Reshaping a minibinder against a Salinisphaera nucleotidyltransferase

The target was a nucleotidyltransferase family protein, possibly a single domain of it, from an unclassified Salinisphaera.

Target sequence: MIRADYNPYMHALIENNRRAIAELCRRHRVHRLEVFGSLLRDDFDARDSDVDLIVEFEQDAAHSFENYLALKESLEHLFERSVDLIEPRTIRNRRLRHYIEQSKSSVYDAA

The binder was a helical protein of 70 residues.

Starting sequence: DPFDELHVFARLIDDPEEIAEDKGRIKEGFENLLKALSTPENKKELERIFERYPEQQERFRRLKALLESQ

Backbone model:
């Protein structure tokens, strides 16, 4: 369940597509997928926002750049909008890391 | 694995302030990555990826230009 303080559009987008998201995550060997950055704010336009996701792949999975790109493309087709798909290991910006931790919510867990 | 390193550098183009704060080290790492990708096998794989995802080729071109500017 997406957190109650997420905007209604983003909440519906995730919930209406959970089965398809899970299938894509299994196909691409995702361990965990989380959504972030869609909390209600004064200046937020949820209908035009990218879908912001954090992905952790299975430890044994080939960490190919191509697998990441293919997942991103598939999610963009599913959501019919741009997806910002971020692996935690690539985050160097402390402000971004803090923002993600404050706002992230679970979408898919393999275990 | 140089393609895993490629993914890390692809993220950096989205954060130019981070690049500016550590540009020398990032440039050196990127140059080492490009050398690792120069083998015939890696060149072929990279060309295949960029053919499928041409926007990624442009992102790396922009990163290279940014790191070479000064």
């Amino acid at each position: 369940m997406i957190r109650a303080d997420y905007n209604p559009y983003m909440h519906a987008l995730i919930e209406n597509n959970r089965r398809a998201i899970a299938e894509l995550c299994r196909r691409h060997r995702v361990h965990r997928l989380e959504v972030f950055g869609s909390l209600l704010r004064d200046d937020f336009d949820a209908r035009d926002s990218d879908v912001d996701l954090i992905v952790e792949f299975e430890q044994d999975a080939a960490h190919s750049f191509e697998n990441y790109l293919a997942l991103k493309e598939s999610l963009e087709h599913l959501f019919e909008r741009s997806v910002d798909l971020i692996e935690p290991r690539t985050i160097r910006n402390r402000r971004l890391r803090h923002y993600i931790e404050q706002s992230k919510s679970s979408v898919y867990d393999a275990a | 694995d140089p393609f895993d390193e490629l993914h890390v550098f692809a993220r950096l183009i989205d954060d130019p302030e981070e690049i500016a704060e550590d540009k020398g080290r990032i440039k050196e790492g990127f140059e080492n990555l490009l050398k690792a990708l120069s083998t015939p096998e890696n060149k072929k794989e990279l060309e295949r990826i960029f053919e499928r995802y041409p926007e990624q080729q442009e992102r790396f071109r922009r990163l290279k230009a940014l790191l070479e500017s000064q």

The site on the target included a helix bearing Phe65, Glu66, Tyr68, Leu69 and Glu73, a strand with Asp84 and Ile86, and the stretch from Glu87 to Leu96. All structures and binding effects here were computed and would need experiments to confirm them. Each round altered the best design so far, called the parent sequence.

1. For the V8T and F9L variant, predicted binding strength shrank. In binder helix 1, Thr8 rested on the target's Thr90, which valine had only grazed, while position 9 stayed out of contact. The binder's Asp15 lost its hydrogen bond to Asn93, and its His7 stopped packing against Glu87. Neither substitution could be blamed individually.

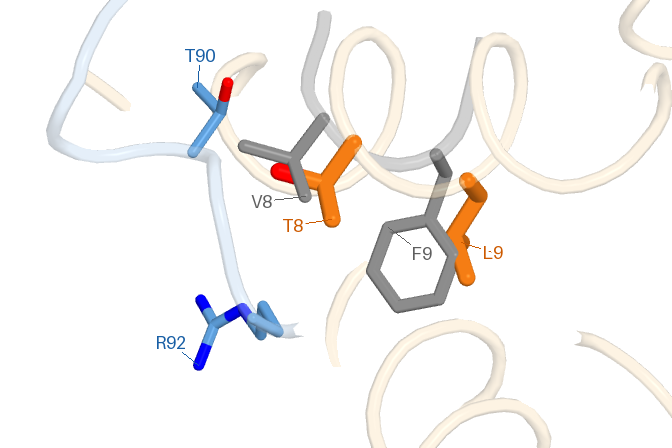
V8T and F9L near target Thr90 and Arg92, with the old binder laid onto the new pose, old side chains gray, new ones orange and target residues blue. Throughout, dashed lines are the polar contacts of just the one model drawn; the text goes by what most predictions agree on, which may be fewer bonds.

2. A36E left predicted binding about where it was. Neither alanine nor glutamate at this helix 2 position made lasting contact with the target, which probably explained the indifference. The parent sequence was kept.

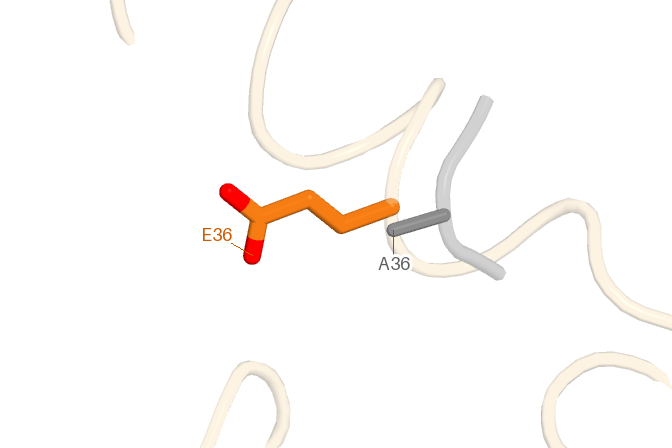
A36E, with no target residue close enough to draw.

3. Following V8I, L12A and R52I, the binder was predicted to bind far more weakly, and it could not be placed reliably on the target. Binder Leu12 had leaned on the target's Arg92, and Arg52 in helix 3 had formed a salt bridge with Glu73. Alanine offered less surface and isoleucine no charge, so either loss might have mattered, as might the extra bulk at position 8.

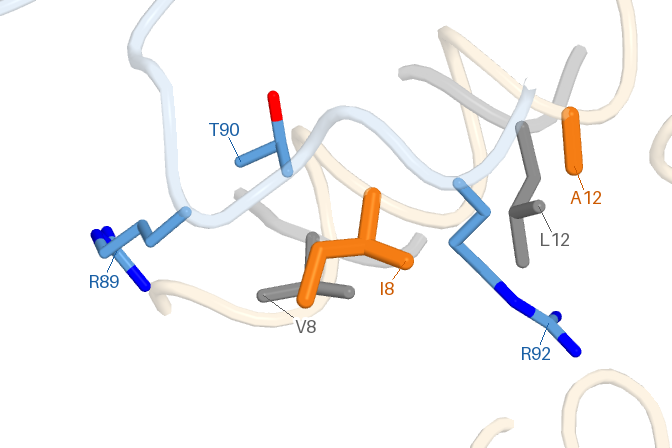
V8I and L12A laid onto the earlier pose, near target Arg89, Thr90 and Arg92.

4. Judged against the parent sequence, the L12F, E18L and R48K variant's modelled hold was far looser, with no dependable pose. Binder Leu12 and Glu18 had both met the target's Arg92, and leucine could not replace the glutamate's salt bridge. Lysine kept the charge with which Arg48 had paired with target Glu66, making it chemically the mildest change, though its effect was not isolated.

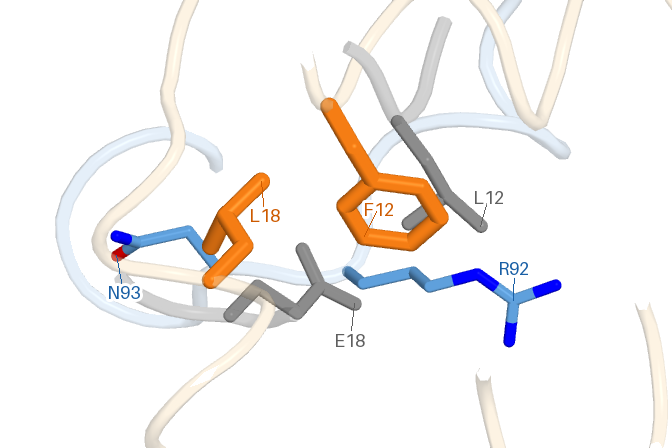
E18L and L12F near target Arg92 and Asn93.

5. With L12E and Q56L, binding was expected to decrease sharply, and the complex became uncertain. Binder Gln56 in helix 4 had lain against the target's Phe65 and Leu69, a patch that might have seemed suited to leucine. All replacements of Leu12 had now fared badly, suggesting that its size and hydrophobicity mattered, although each had come with other substitutions.

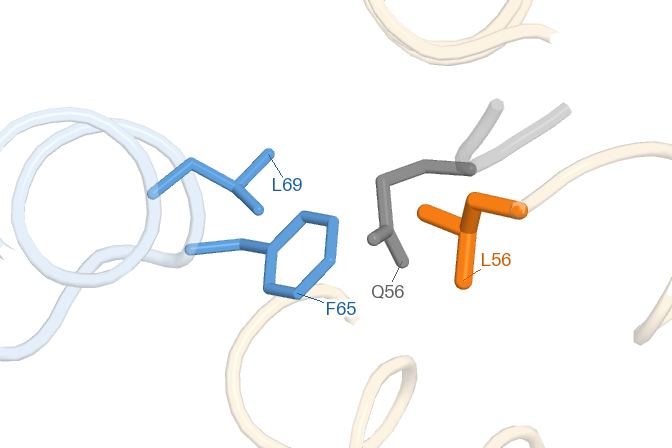
Q56L beside target Phe65 and Leu69.

6. The D14K variant's predicted affinity sank below that of the parent sequence. At the end of helix 1, Asp14 had had no stable partner, and lysine found a salt bridge to the target's Asp50. However, binder Arg11 lost hold of Asp84 and Thr90, and binder Arg59 came near the target's similarly charged Lys72. The new pairing apparently cost more than it supplied.

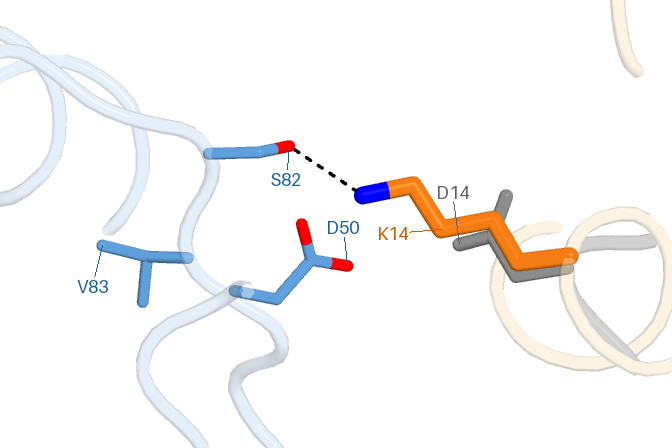
D14K near target Asp50, Ser82 and Val83, with the old binder laid onto the new pose.

7. For the D4G variant, computed binding strength persisted. Near the binder's N-terminus, Asp4's salt bridge to the target's Arg89 gave way to a backbone hydrogen bond with the same residue, suggesting that the side chain was dispensable. Binder Asp15 also lost its bond to Asn93 without evident cost. The parent sequence stayed.

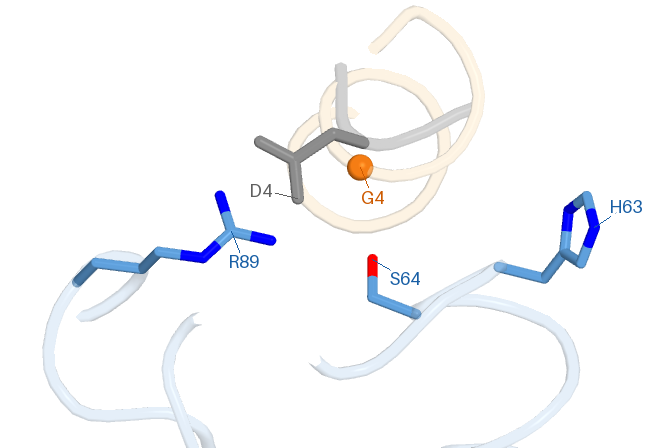
D4G near target His63, Ser64 and Arg89.

8. Together, D15R, E45H and I49K greatly weakened predicted binding and left no trustworthy pose. Binder Asp15, in a loop, had bonded to the target's Asn93, and arginine there brought positive charge toward Arg92. In helix 3, Lys49 put a charge where isoleucine had brushed target Phe65, Glu66 and Leu69. Either might have outweighed any relief from removing Glu45, which had sat near Glu66.

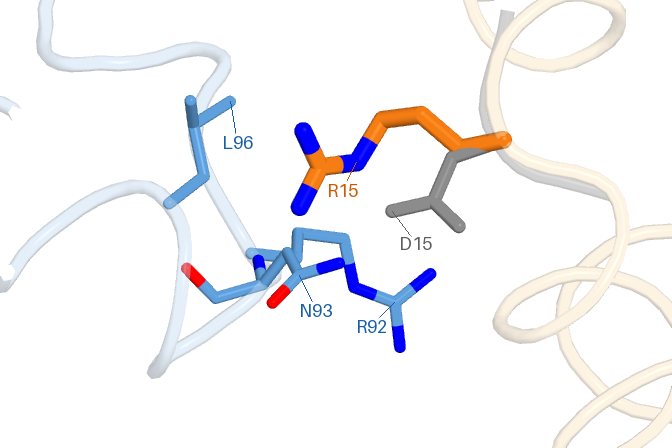
D15R laid onto the earlier pose, near target Arg92, Asn93 and Leu96.

9. Following H7E and E45R, the binder was predicted to bind more strongly, and this variant became the parent sequence. In helix 1, Glu7 kept histidine's packing on the target's Phe65 and Tyr68 and gained a salt bridge to Arg89, though it lost the hydrogen bond to Glu87 and now faced that like charge. Arg45 turned a repulsion with target Glu66 into a salt bridge, taking over from binder Arg48. Better charge matching was a plausible cause, but the credit could not be divided.

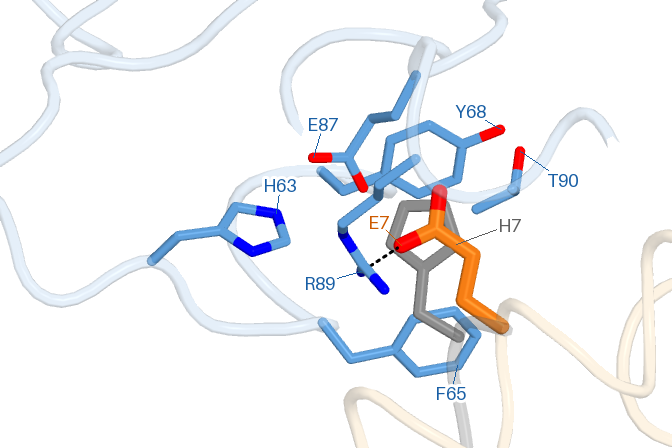
H7E among target His63, Phe65, Tyr68, Glu87, Arg89 and Thr90.

10. Against this new parent sequence, the V8N and R11E variant's predicted hold was much looser. Binder Arg11 had paired with the target's Asp84 and lain across Ile86 and Thr90. Glutamate found a hydrogen bond to Tyr68 but gave up that packing and, along with binder Asp14, set negative charge beside Asp84. Repulsion probably contributed, while the part played by Asn8, resting on Thr90, was unclear.

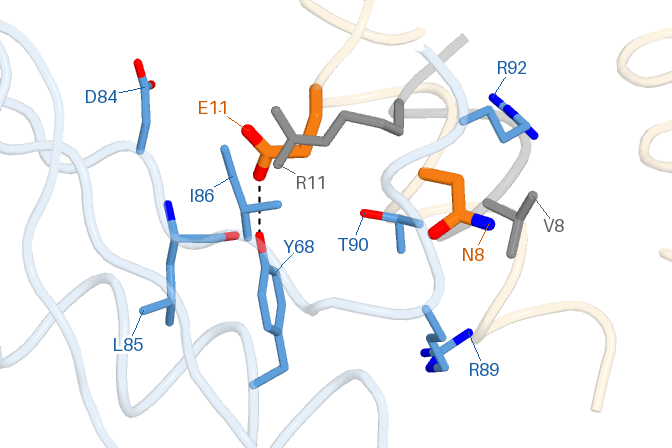
R11E and V8N near target Tyr68, Asp84, Ile86, Arg89 and Thr90.

11. With F3D, V8T and R52Y, binding was expected to fall steeply, and no convincing complex emerged. Binder Phe3 had packed against the target's Phe65, a hydrophobic contact poorly suited to aspartate, and tyrosine could not reproduce Arg52's salt bridge to Glu73. Either loss could have been responsible, and the effect of Thr8 was not separable.

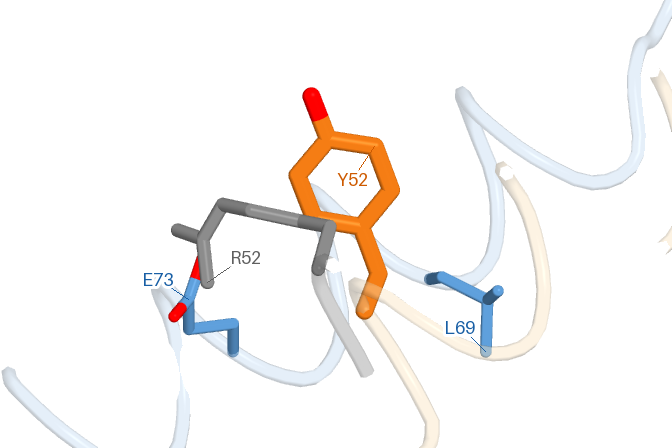
R52Y laid onto the earlier pose, beside target Leu69 and Glu73.

12. The E7Y and Y53I variant's computed affinity dropped far below the parent's, and its placement was unreliable. Tyrosine removed the charge with which binder Glu7 had engaged the target's Arg89. In the loop after helix 3, binder Tyr53 had covered Leu69 and Glu73, which the shorter, branched isoleucine might not have reached.

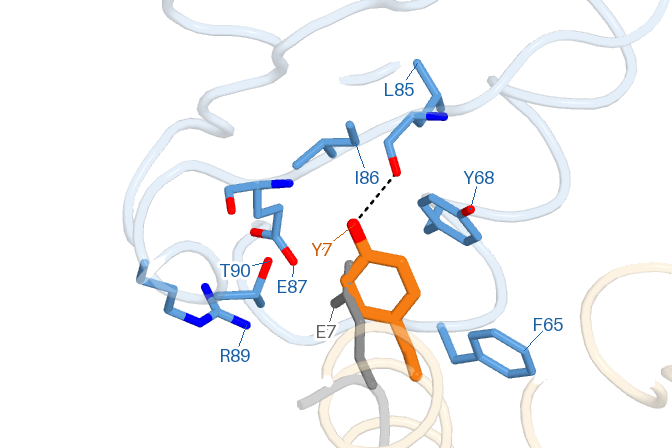
E7Y near target Phe65, Tyr68, Glu87, Arg89 and Thr90.

13. For the F3Y, L6R and E7N variant, predicted binding strength shrank drastically, leaving the pose undefined. All of these helix 1 positions had packed on the target's Phe65. The substitutions added a hydroxyl and a positive charge beside that nonpolar ring and removed the acidic partner of Arg89, a combination that probably suited neither target residue.

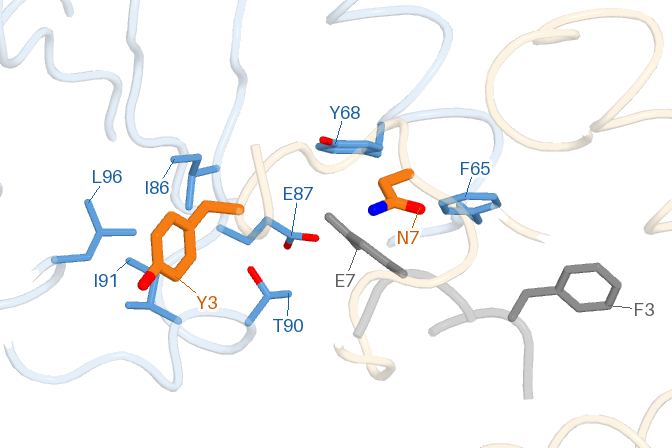
E7N and F3Y laid onto the earlier pose, near target Phe65, Tyr68, Glu87 and Thr90.

14. E18Y and R52Y weakened modelled binding severely, with no settled pose. Binder Glu18 had formed a salt bridge with the target's Arg92, and binder Arg52 another with Glu73, and neutral tyrosine could replace neither. This matched the earlier replacements at both positions, though neither was ever changed alone.

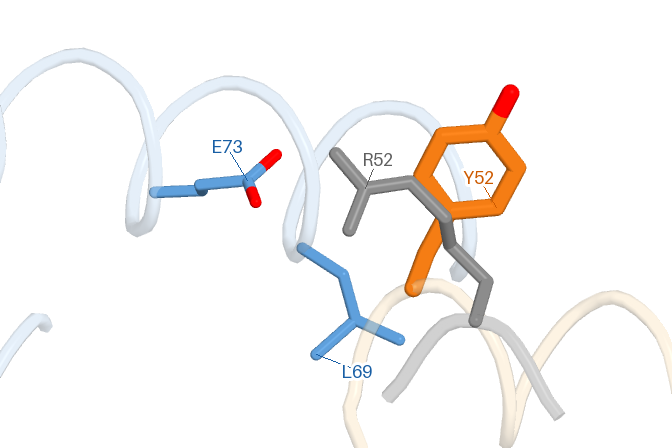
R52Y laid onto the earlier pose, next to target Leu69 and Glu73.

15. Following L6I, E7D and R11Y, the binder was predicted to bind much more weakly and could not be positioned with confidence. Isoleucine altered the shape presented to the target's Phe65, and aspartate kept Glu7's charge but shortened its reach toward Arg89. Tyrosine put a rigid ring where Arg11 had stretched over target Ile86 and Thr90. Any of these might have spoiled the fit.

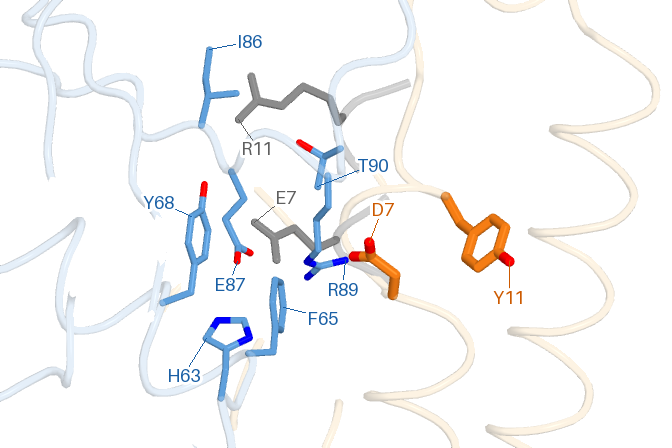
E7D and R11Y laid onto the earlier pose, near target Phe65, Tyr68, Ile86, Glu87, Arg89 and Thr90.

16. Judged against the parent sequence, the R11Q variant's predicted hold was firmer, and it was carried forward. Glutamine gave up the salt bridge to the target's Asp84 but nestled against Tyr68, Ile86, Glu87 and Thr90, hydrogen bonding to Thr90 and to both the backbone and side chain of Glu87. Since this substitution came alone, the gain was its own. The spot apparently preferred a flexible, neutral amide to arginine's charge, and perhaps to the acid and ring tried earlier.

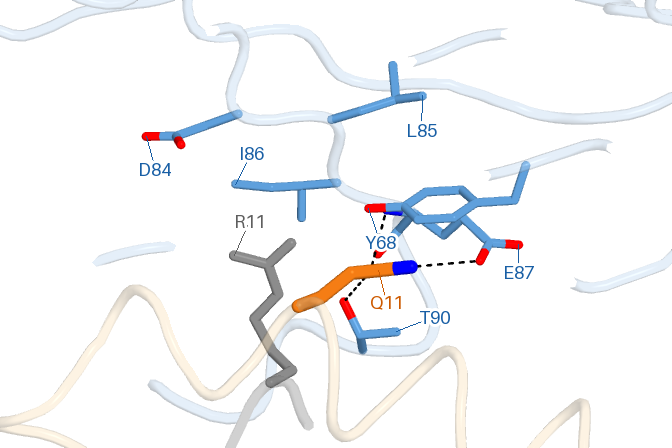
R11Q among target Tyr68, Asp84, Leu85, Ile86, Glu87 and Thr90.

17. With V8T, D22N and G29E, binding was expected to increase, and the variant became the parent sequence. Thr8 kept valine's packing on the target's Thr90 and added a hydrogen bond to Arg89. In helix 2, Glu29 reached Arg92 for a salt bridge where glycine had made no contact, while position 22 stayed clear of the target. Binder Asp15 and Glu17 also gained hydrogen bonds to Asn93. Because V8T had appeared in weaker variants too, its value could not be assumed.

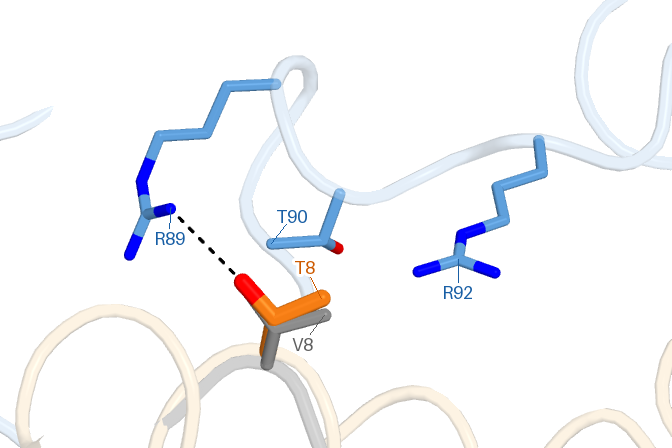
V8T near target Arg89, Thr90 and Arg92.

18. The R45K, Y53I and F60Y variant's predicted affinity sank far below the parent's, with no credible pose. Binder Tyr53 had packed on the target's Leu69 and Glu73 and hydrogen bonded to the backbone of Ala70, a bond isoleucine's side chain could not make. Lysine retained the charge facing Glu66, and Phe60 had only skimmed Phe65. Tyr53 was the likeliest loss, as in round 12, but this remained an inference.

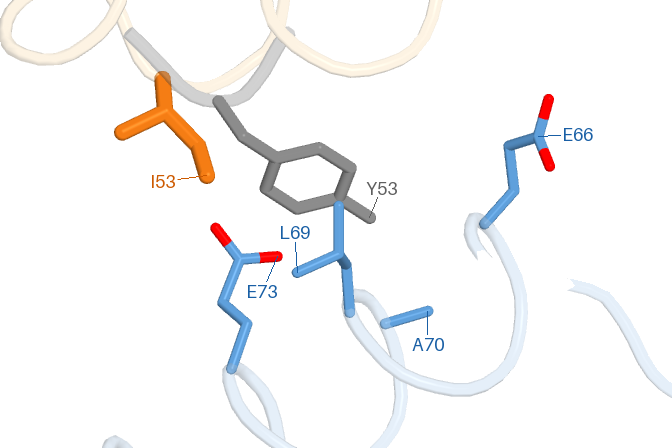
Y53I laid onto the earlier pose, near target Glu66, Leu69, Ala70 and Glu73.

The best design was that of round 17, carrying H7E, V8T, R11Q, D22N, G29E and E45R. It was predicted to bind far better than the starting design, with a confidently modelled interface.

Final sequence: DPFDELETFAQLIDDPEEIAENKGRIKEEFENLLKALSTPENKKRLERIFERYPEQQERFRRLKALLESQ

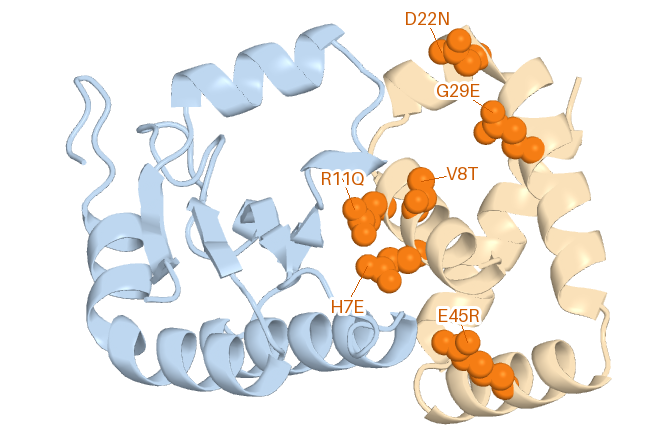
The final complex, with the target pale blue, the binder pale orange and side chains that differ from the start shown as orange spheres.

Taken together, the predictions favored a nonpolar cover for the target's Phe65, supplied by binder Phe3, Leu6, Ala10 and Ile49, with Tyr53 and Gln56 over Leu69. The best isolated evidence was for glutamine at binder position 11, hydrogen bonding to target Glu87 and Thr90. Around these contacts, the models favored complementary charge: binder Glu7 and Glu29 facing Arg89 and Arg92, and binder Arg45 and Arg52 facing Glu66 and Glu73.

The predictions argued against lysine at binder position 14. More tentatively, since the substitutions came in groups, they disfavored charge at positions 3 and 6, an acid at position 11, and replacing Glu7, Leu12, Glu18, Arg52 or Tyr53. A new salt bridge appeared worthwhile only when the neighboring packing survived.